The target, a Tex-like protein N-terminal domain-containing protein from Streptomyces: MTTSIEGRIAEELGVRERQVKAAVDLLDGGSTVPFIARYRKEATEMLDDAQLRTLEERLRYLRELEDRRTAAGPEGPTRVRTTPVAQPAQPVREGESGKP

The starting antibody Fv: VH: EVQLQESGPSLVKPSQTLSLTCSVTGDSVTSGPWSWIRKFPGNKLEYMGYISPEGGTLYHPSLKSRISITRDTSKNQYYLQLNSVTTEDTATYYCASNEKPVWGAGTTVTVSS VL: DIVLTQSPATLSVTPGDSVSLSCRASQSIEDRLHWYQQKSHESPRLLIKYASELESGIPSRFSGSGSGTDFTLSINSVETEDFGMYFCQQLYQKLRTFGGGTKLEIK

The two are predicted to dock like this:
Amino acid sequence: MTTSIEGRIAEELGVRERQVKAAVDLLDGGSTVPFIARYRKEATEMLDDAQLRTLEERLRYLRELEDRRTAAGPEGPTRVRTTPVAQPAQPVREGESGKP
Amino acid sequence: EVQLQESGPSLVKPSQTLSLTCSVTGDSVTSGPWSWIRKFPGNKLEYMGYISPEGGTLYHPSLKSRISITRDTSKNQYYLQLNSVTTEDTATYYCASNEKPVWGAGTTVTVSS
Amino acid sequence: DIVLTQSPATLSVTPGDSVSLSCRASQSIEDRLHWYQQKSHESPRLLIKYASELESGIPSRFSGSGSGTDFTLSINSVETEDFGMYFCQQLYQKLRTFGGGTKLEIK
Repeated sequence: MTTSIEGRIAEELGVRERQVKAAVDLLDGGSTVPFIARYRKEATEMLDDAQLRTLEERLRYLRELEDRRTAAGPEGPTRVRTTPVAQPAQPVREGESGKP
Repeated sequence: EVQLQESGPSLVKPSQTLSLTCSVTGDSVTSGPWSWIRKFPGNKLEYMGYISPEGGTLYHPSLKSRISITRDTSKNQYYLQLNSVTTEDTATYYCASNEKPVWGAGTTVTVSS
Repeated sequence: DIVLTQSPATLSVTPGDSVSLSCRASQSIEDRLHWYQQKSHESPRLLIKYASELESGIPSRFSGSGSGTDFTLSINSVETEDFGMYFCQQLYQKLRTFGGGTKLEIK
């Protein structure tokens, strides 16, 4: 019925959910895709740079979609436009001082 | 074993800049995001921000105009600078790892004339 | 910003009682919630990761539950060393936030 965001990403990438959870934990903690791909391969059980870029973009998209659904109540939010997988080198969003 | 230790002044005058150092041992200051957190009188915690492995920063919006987190990889330290302090900045300041459940012992800073 | 509301603000109990502490998020944060204990003059101590995972070395009388917006920390048979402050922390956004805390004190 309801597939978790991490479970959906694992299915889409053809990897195990625990690999996705490990990557999500690192991303949520403020680690970047290039860093994870190079220095945290063991923790993610060898997710590569391309998988991590896709994971990051799908995580952001699926969370944004879920946030809009719950914020708008039963009728659901306007659909967020689909964005192609972003380059892993978008650290600016993670490196900005707080939100404005 | 990863260990963190805060150091800096215990007393700062209003309008001055608060500068604290976190010394990291057992891990590299470039290996994970490192954060500053403070606890106010009255037991309220505030996550001030972090510095990422690549040197990018993220700051609490209420501090954005006054805060700077930097690092020195040769000393394996990272720093908090908070400009234009007021008595409302009186707190115990902690450095912490975002990736591991490791916090420093904390250093209490009083802002008073 | 995600606001975490902890209740009650203070909970007075006798050792041996079982208690539940509440943390409510202003929006869904999945399971991205940690629980910390902080005693006087100490750094916060991680108890529960990701809503329900007991941290290594933490007594099994502590447990966590919940997902989405409503989370609970349970202490089965409070011991005298358990008195102190309890904080929840969300990790859903990169800017982490803490709840206002619950003080657990002896009745």

The site comprised several target helices and the loop from Gly30 to Thr32. VH lay against that loop and nearby Leu26, Gly29, Phe35 and Arg40, while VL faced a charged surface including Glu6, Lys21, Asp25, Asp28, Arg63 and Asp67. Antibody residues are labelled VH or VL, all others belong to the target, and numbering is sequential along each chain. All structures and binding outcomes were predictions, with no affinity measurements behind them. Each design was made from the best so far, called the baseline.

## Design 1

VH p.Gly56Ala was combined with VL p.Arg32Ile. The glycine had no consistent target contact, whereas the arginine, in CDR-L1, formed salt bridges with Glu6, Asp25 and Asp28 while lying near the like-charged Lys21 and Arg63.

The pair was predicted to destabilize the complex greatly and was discarded. No reliable binding geometry emerged. The likely cause was that isoleucine offered the acidic cluster no countercharge.

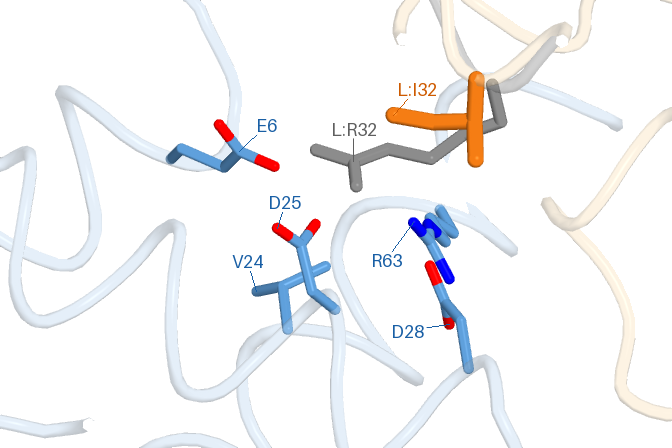
VL p.Arg32Ile, overlaid on the baseline pose, with the old side chain gray, the new one orange, and target Glu6, Asp25, Asp28 and Arg63 blue. These views use one predicted model apiece and draw its polar contacts as dashes; the discussion ignores those that don't recur across predictions.

## Design 2

The changes were VH p.Glu54Pro and VL p.Asp31Asn. The glutamate, in CDR-H2, rested against Thr32 and hydrogen-bonded to it; the aspartate only grazed Lys21.

A large predicted loss left the baseline unchanged, and the antibody could not be placed with confidence. Proline lacks a polar side chain and restricts the backbone, so it may have disrupted recognition of Thr32.

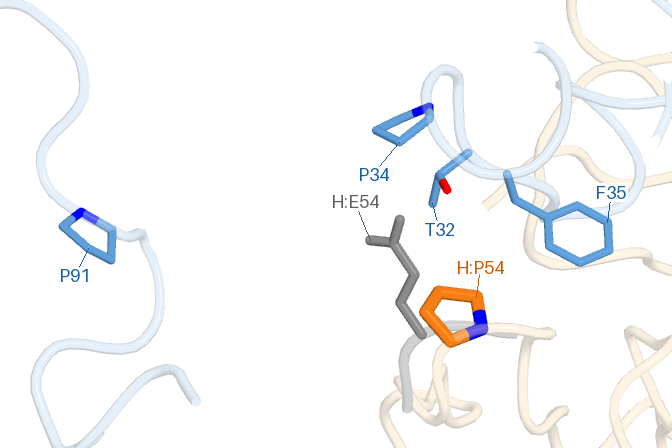
VH p.Glu54Pro with target Thr32, Pro34 and Phe35.

## Design 3

VH p.Ser31Gly and VL p.Ser28Gly altered the first CDR of each chain. The VH serine hydrogen-bonded to Arg40 through its backbone, and the VL serine brushed Asp67.

This design was superior by the score and became the baseline. In a shifted pose, VH Gly31 kept the backbone bond, which required no side chain, and VL Gly28 lightly touched Asp67 and Thr70. Glycine's flexibility may have let either loop settle better, but the contacts offered no clear explanation.

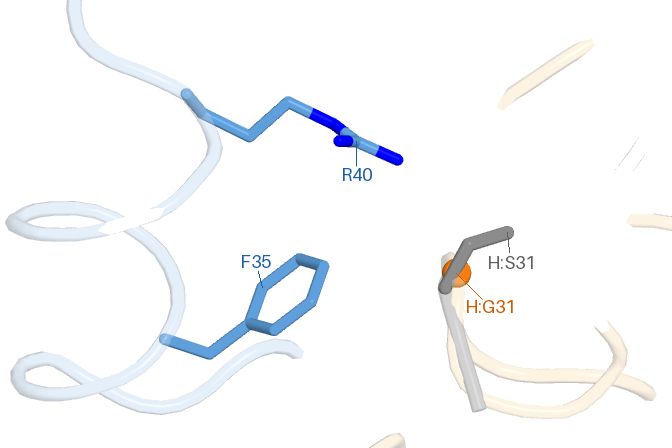
VH p.Ser31Gly with target Phe35 and Arg40.

## Design 4

VH p.Gly31Ser restored serine at the position bonded to Arg40. VL p.Glu30Asp shortened a side chain that formed a salt bridge with Arg63 and lay near the like-charged Glu6.

The combination was computed to be unfavorable and was dropped. The pose moved and the Arg40 bond persisted, but VL Asp30 merely grazed Ile5. Its shorter reach probably cost the salt bridge, although the returning serine could also have contributed to the outcome.

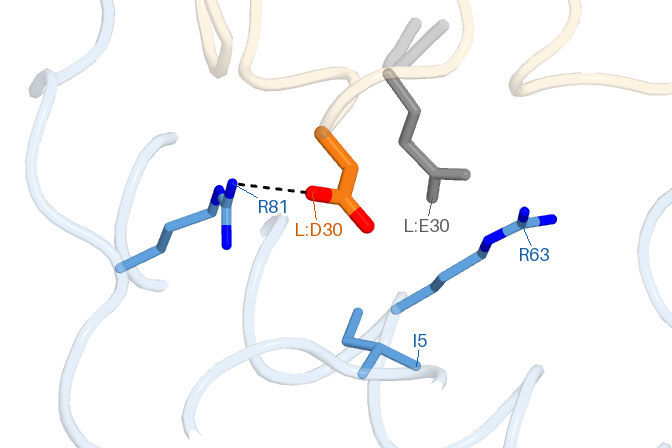
VL p.Glu30Asp with target Ile5, Arg63 and Arg81.

## Design 5

VL p.Asp31Asn accompanied VL p.Tyr92Trp. The aspartate now sat near the negative charge of Glu6. The tyrosine, in CDR-L3, lay against Arg63 and Asp67 and hydrogen-bonded to the latter.

The changes were predicted to stabilize the complex, and both were carried forward. VL Trp92 packed against Ile5, Arg63 and Glu66, hydrogen-bonding to Asp67 and, through its backbone, to Arg63. VL Asn31 made no persistent contact. Nearby, VL Gln27 met Thr70, and VL Glu30 left Glu6 and Arg63 to lie against Ile5 and bond to its backbone. VL Arg32 was no longer close to Lys21. Broader aromatic packing and reduced charge repulsion were both plausible contributors.

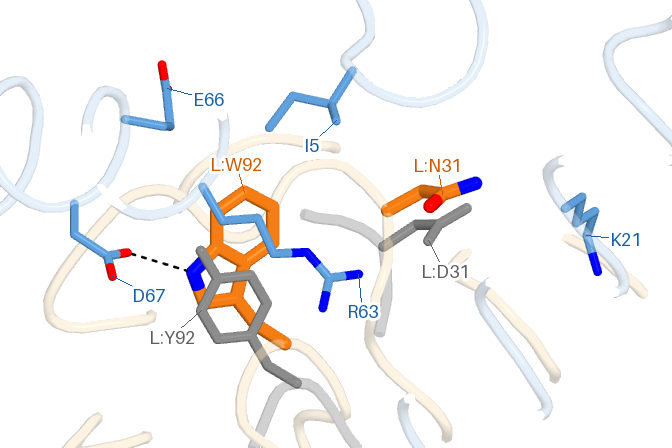
VL p.Tyr92Trp and VL p.Asp31Asn with target Ile5, Lys21, Arg63, Glu66 and Asp67.

## Design 6

VH p.Pro33Arg was paired with VH p.Thr57Ile. The proline, in CDR-H1, fitted against Gly29 and Gly30; the threonine had no regular partner.

Far inferior by the score, the design was set aside. It yielded no dependable pose. The target's glycines allowed close approach to its backbone, probably leaving little room for a long, charged arginine.

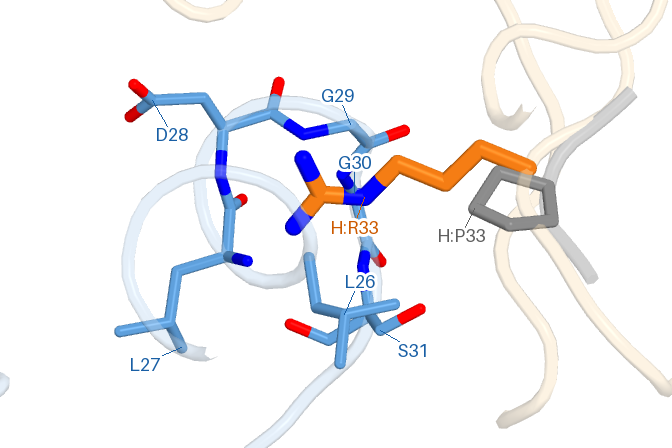
VH p.Pro33Arg, overlaid on the baseline pose, with target Leu26 through Ser31.

## Design 7

This design carried VH p.Asn98Asp and VL p.Gly28Ala. The asparagine, in CDR-H3, touched Gly29 and hydrogen-bonded to its backbone. The VL glycine's own backbone bonded to Thr70 in this baseline.

The result was a predicted loss, and neither change was kept. VH Asp98 lost steady contact, and VL Ala28 only brushed Glu66. As the pose shifted, VH Tyr50 gained bonds to the backbone of Asp28 and Gly30, but VH Pro33 left Gly30 and VH Glu99 lost Leu26 and Arg40. Removing the amide's hydrogen-bond donor, restricting the glycine position, or both may have displaced the antibody.

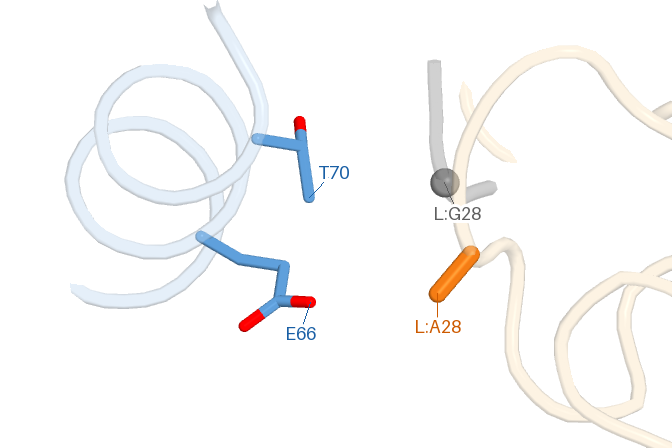
VL p.Gly28Ala with target Glu66 and Thr70.

## Design 8

VH p.Tyr50Leu and VH p.Asn98Val replaced the CDR-H2 ring lying on Gly30 and the amide bonded to Gly29.

Together they were computed to be strongly unfavorable, so the baseline stood. VH Leu50 scarcely reached Gly29, VH Val98 had no lasting contact, and VH Pro33 lost Gly30, although VL Lys94 gained packing against Asp28. Branched aliphatic groups apparently matched this exposed backbone less well than a flat ring and an amide.

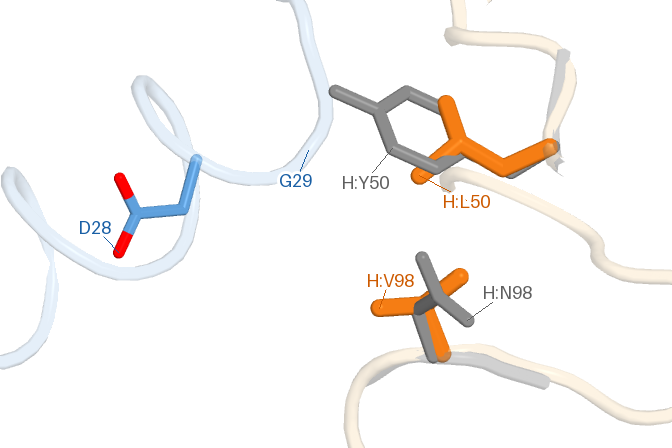
VH p.Tyr50Leu and VH p.Asn98Val with target Asp28 and Gly29, the baseline antibody overlaid on the new pose.

## Design 9

VH p.Tyr50Val and VH p.Asn98Tyr altered the same partners of Gly30 and Gly29.

The pair was predicted to destabilize the complex severely and was rejected. No trustworthy arrangement was found. Valine may have left a gap where the ring had been, while tyrosine may have crowded the space that asparagine had occupied.

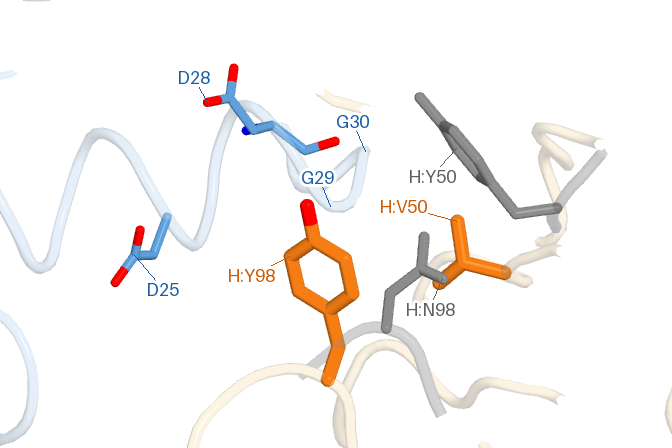
VH p.Asn98Tyr and VH p.Tyr50Val with target Asp25, Asp28, Gly29 and Gly30.

## Design 10

VH p.Thr57Ser came with VL p.Trp92Ile. The threonine lacked a steady partner, while the tryptophan engaged Ile5, Arg63, Glu66 and Asp67.

A large predicted loss ruled this design out. In the altered pose, VL Ile92 retained only packing against Arg63, and VH Ser57 skimmed Gly95 and Glu96. VL Gln27 and VL Gly28 lost their respective bonds to Asp67 and Thr70. VL Glu30 regained its Arg63 salt bridge but again approached Glu6. The indole had probably both covered the helical surface and helped position CDR-L1.

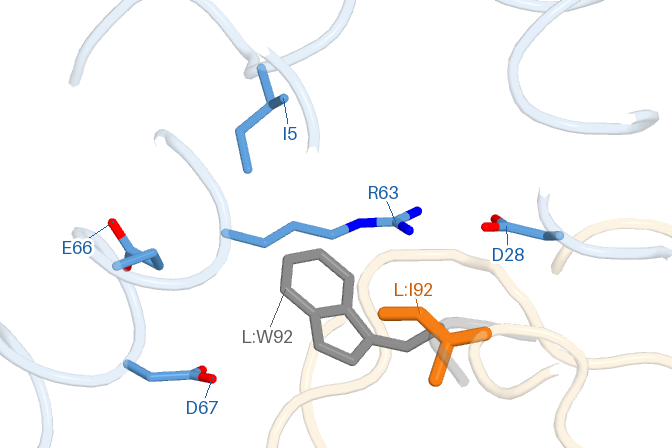
VL p.Trp92Ile with target Ile5, Arg63, Glu66 and Asp67.

## Design 11

VH p.Tyr50Leu was combined with VL p.Lys94Arg. The tyrosine rested on Gly30, and the lysine made glancing contact with Leu27 and Asp28.

The design was inferior by the score and was not retained. The pose shifted, yet VH Leu50 still packed against Gly30, and VL Arg94 brushed Leu27, Asp28 and Gly30. These similar contacts explained little, though a preference for the aromatic ring would also fit designs 8 and 9.

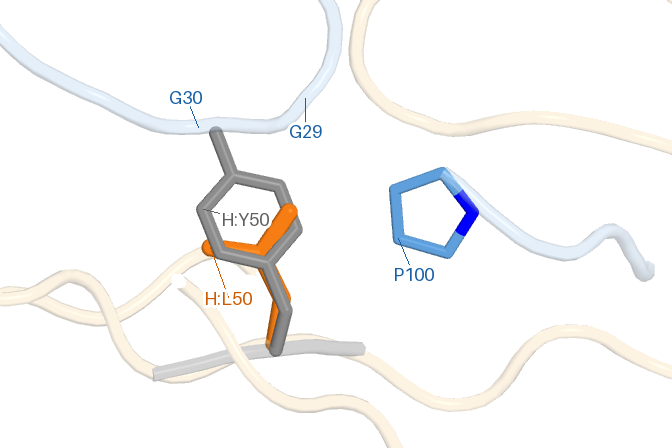
VH p.Tyr50Leu with target Gly29, Gly30 and Pro100, the baseline antibody overlaid on the new pose.

## Design 12

VH p.Glu54Lys reversed the charge of the residue bonded to Thr32. VL p.Glu30Gln neutralized the one that lay against Ile5 and bonded to its backbone.

This pairing was computed to be highly unfavorable and was abandoned. Its binding geometry was uncertain. Both carboxylates had probably served as hydrogen-bond acceptors, a role that the lysine side chain cannot fill and glutamine generally fills more weakly.

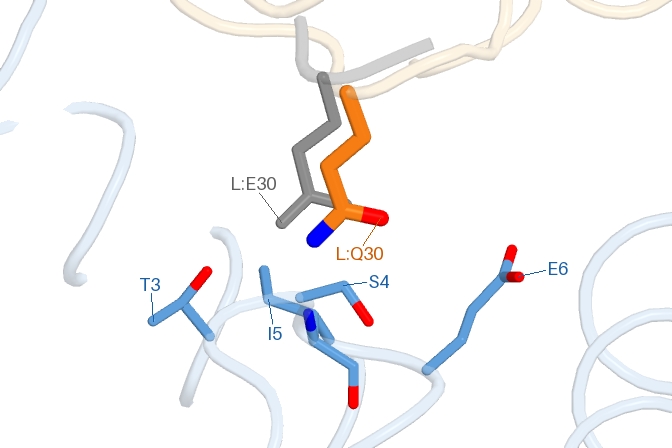
VL p.Glu30Gln, overlaid on the baseline pose, with target Thr3, Ser4, Ile5 and Glu6.

## Design 13

VH p.Tyr50Arg and VH p.Leu58Pro both fell in CDR-H2. The tyrosine covered Gly30, while the leucine made no consistent target contact.

The predicted loss was large, and the baseline remained. No credible pose resulted. Arginine may have buried a charge against the target loop, and proline may have distorted the antibody's local backbone.

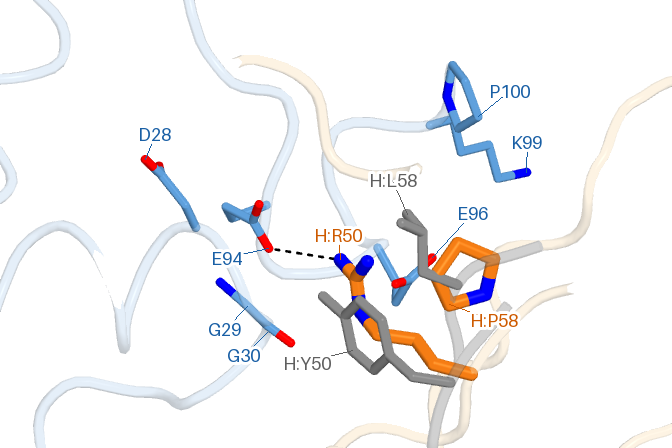
VH p.Tyr50Arg and VH p.Leu58Pro with target residues including Asp28, Gly29 and Gly30.

## Design 14

VL p.Gln27Leu was joined by VL p.Arg32Asp. The glutamine bonded to Asp67 and touched Thr70. The arginine, though near Arg63, paired with Glu6, Asp25 and Asp28.

By the score the design was greatly inferior, and it was discarded. The antibody had no well-defined placement. As in design 1, the acidic cluster lost its countercharge, here probably with added repulsion; leucine also could not supply the glutamine's side-chain hydrogen bonding.

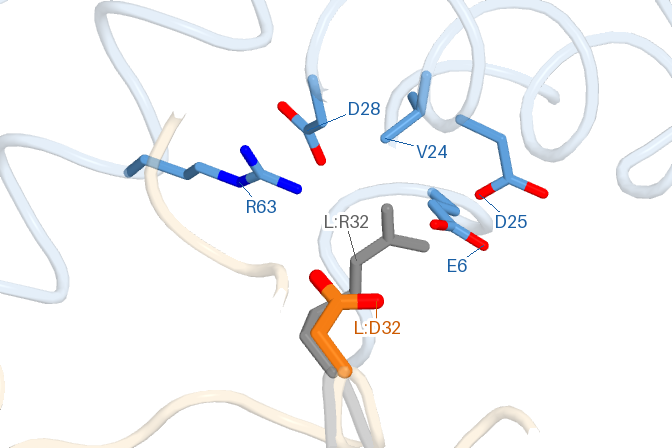
VL p.Arg32Asp, overlaid on the baseline pose, with target Glu6, Asp25, Asp28 and Arg63.

## Design 15

The changes were VH p.Gly32Glu and VL p.Tyr50Ser. The glycine lightly touched Arg40. The tyrosine, in CDR-L2, lay against Lys21 and Asp25 and hydrogen-bonded to Asp25.

The pair brought a predicted gain and was adopted. VL Ser50 hydrogen-bonded to Lys21, while VH Glu32 only grazed Arg40. VL Arg32 lost its Glu6 salt bridge and came near Lys21 again. The contacts did not readily explain the gain, although the new serine bond or longer-range attraction between VH Glu32 and Arg40 might have helped.

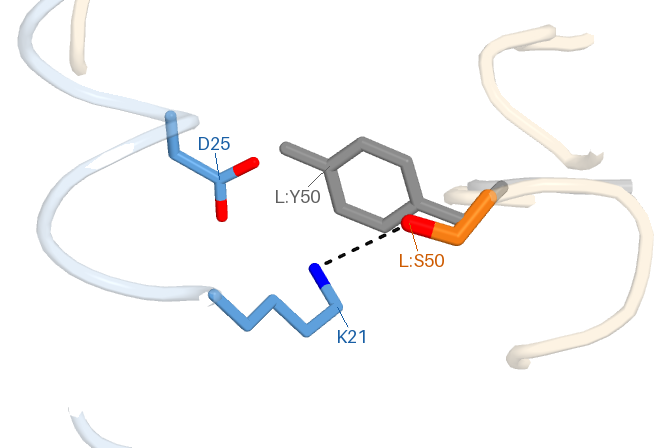
VL p.Tyr50Ser with target Lys21 and Asp25.

## The resulting antibody

The best design overall was design 15: VH: EVQLQESGPSLVKPSQTLSLTCSVTGDSVTGEPWSWIRKFPGNKLEYMGYISPEGGTLYHPSLKSRISITRDTSKNQYYLQLNSVTTEDTATYYCASNEKPVWGAGTTVTVSS VL: DIVLTQSPATLSVTPGDSVSLSCRASQGIENRLHWYQQKSHESPRLLIKSASELESGIPSRFSGSGSGTDFTLSINSVETEDFGMYFCQQLWQKLRTFGGGTKLEIK

Far superior to the start by the score, it carried VH p.Ser31Gly and p.Gly32Glu, together with VL p.Ser28Gly, p.Asp31Asn, p.Tyr50Ser and p.Tyr92Trp. Its interface was predicted with confidence.

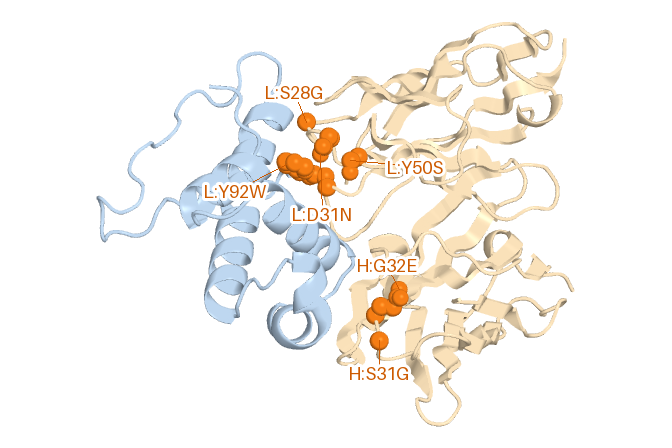
The whole final complex, with the target pale blue, the antibody pale orange, and side chains differing from the start as orange spheres.

Because changes came in pairs, preferences at single positions remained inferences. Around target Gly29 and Gly30, the predictions favored a close fit from compact VH Pro33, aromatic VH Tyr50 and the amide of VH Asn98. Flanking these, VH Pro53 met Phe35, VH Glu54 offered a carboxylate to Thr32, and Arg40 was held by acidic VH Glu99 and the backbone of VH Gly31.

On the VL side, the predictions favored a positive charge at position 32 facing Asp25 and Asp28, and a broad aromatic group at 92 across Ile5, Arg63 and Glu66. Supporting these were the amide of VL Gln27 at Asp67, flexible VL Gly28 at Thr70, the full reach of VL Glu30 toward the Ile5 backbone, neutral VL Asn31, and small, polar VL Ser50 at Lys21. They disfavored designs that removed the VL Arg32 charge, replaced the rings at VH 50 or VL 92 with nonaromatic groups, altered VH Asn98, VH Glu54 or VL Glu30, or brought arginine against the target's glycine pair.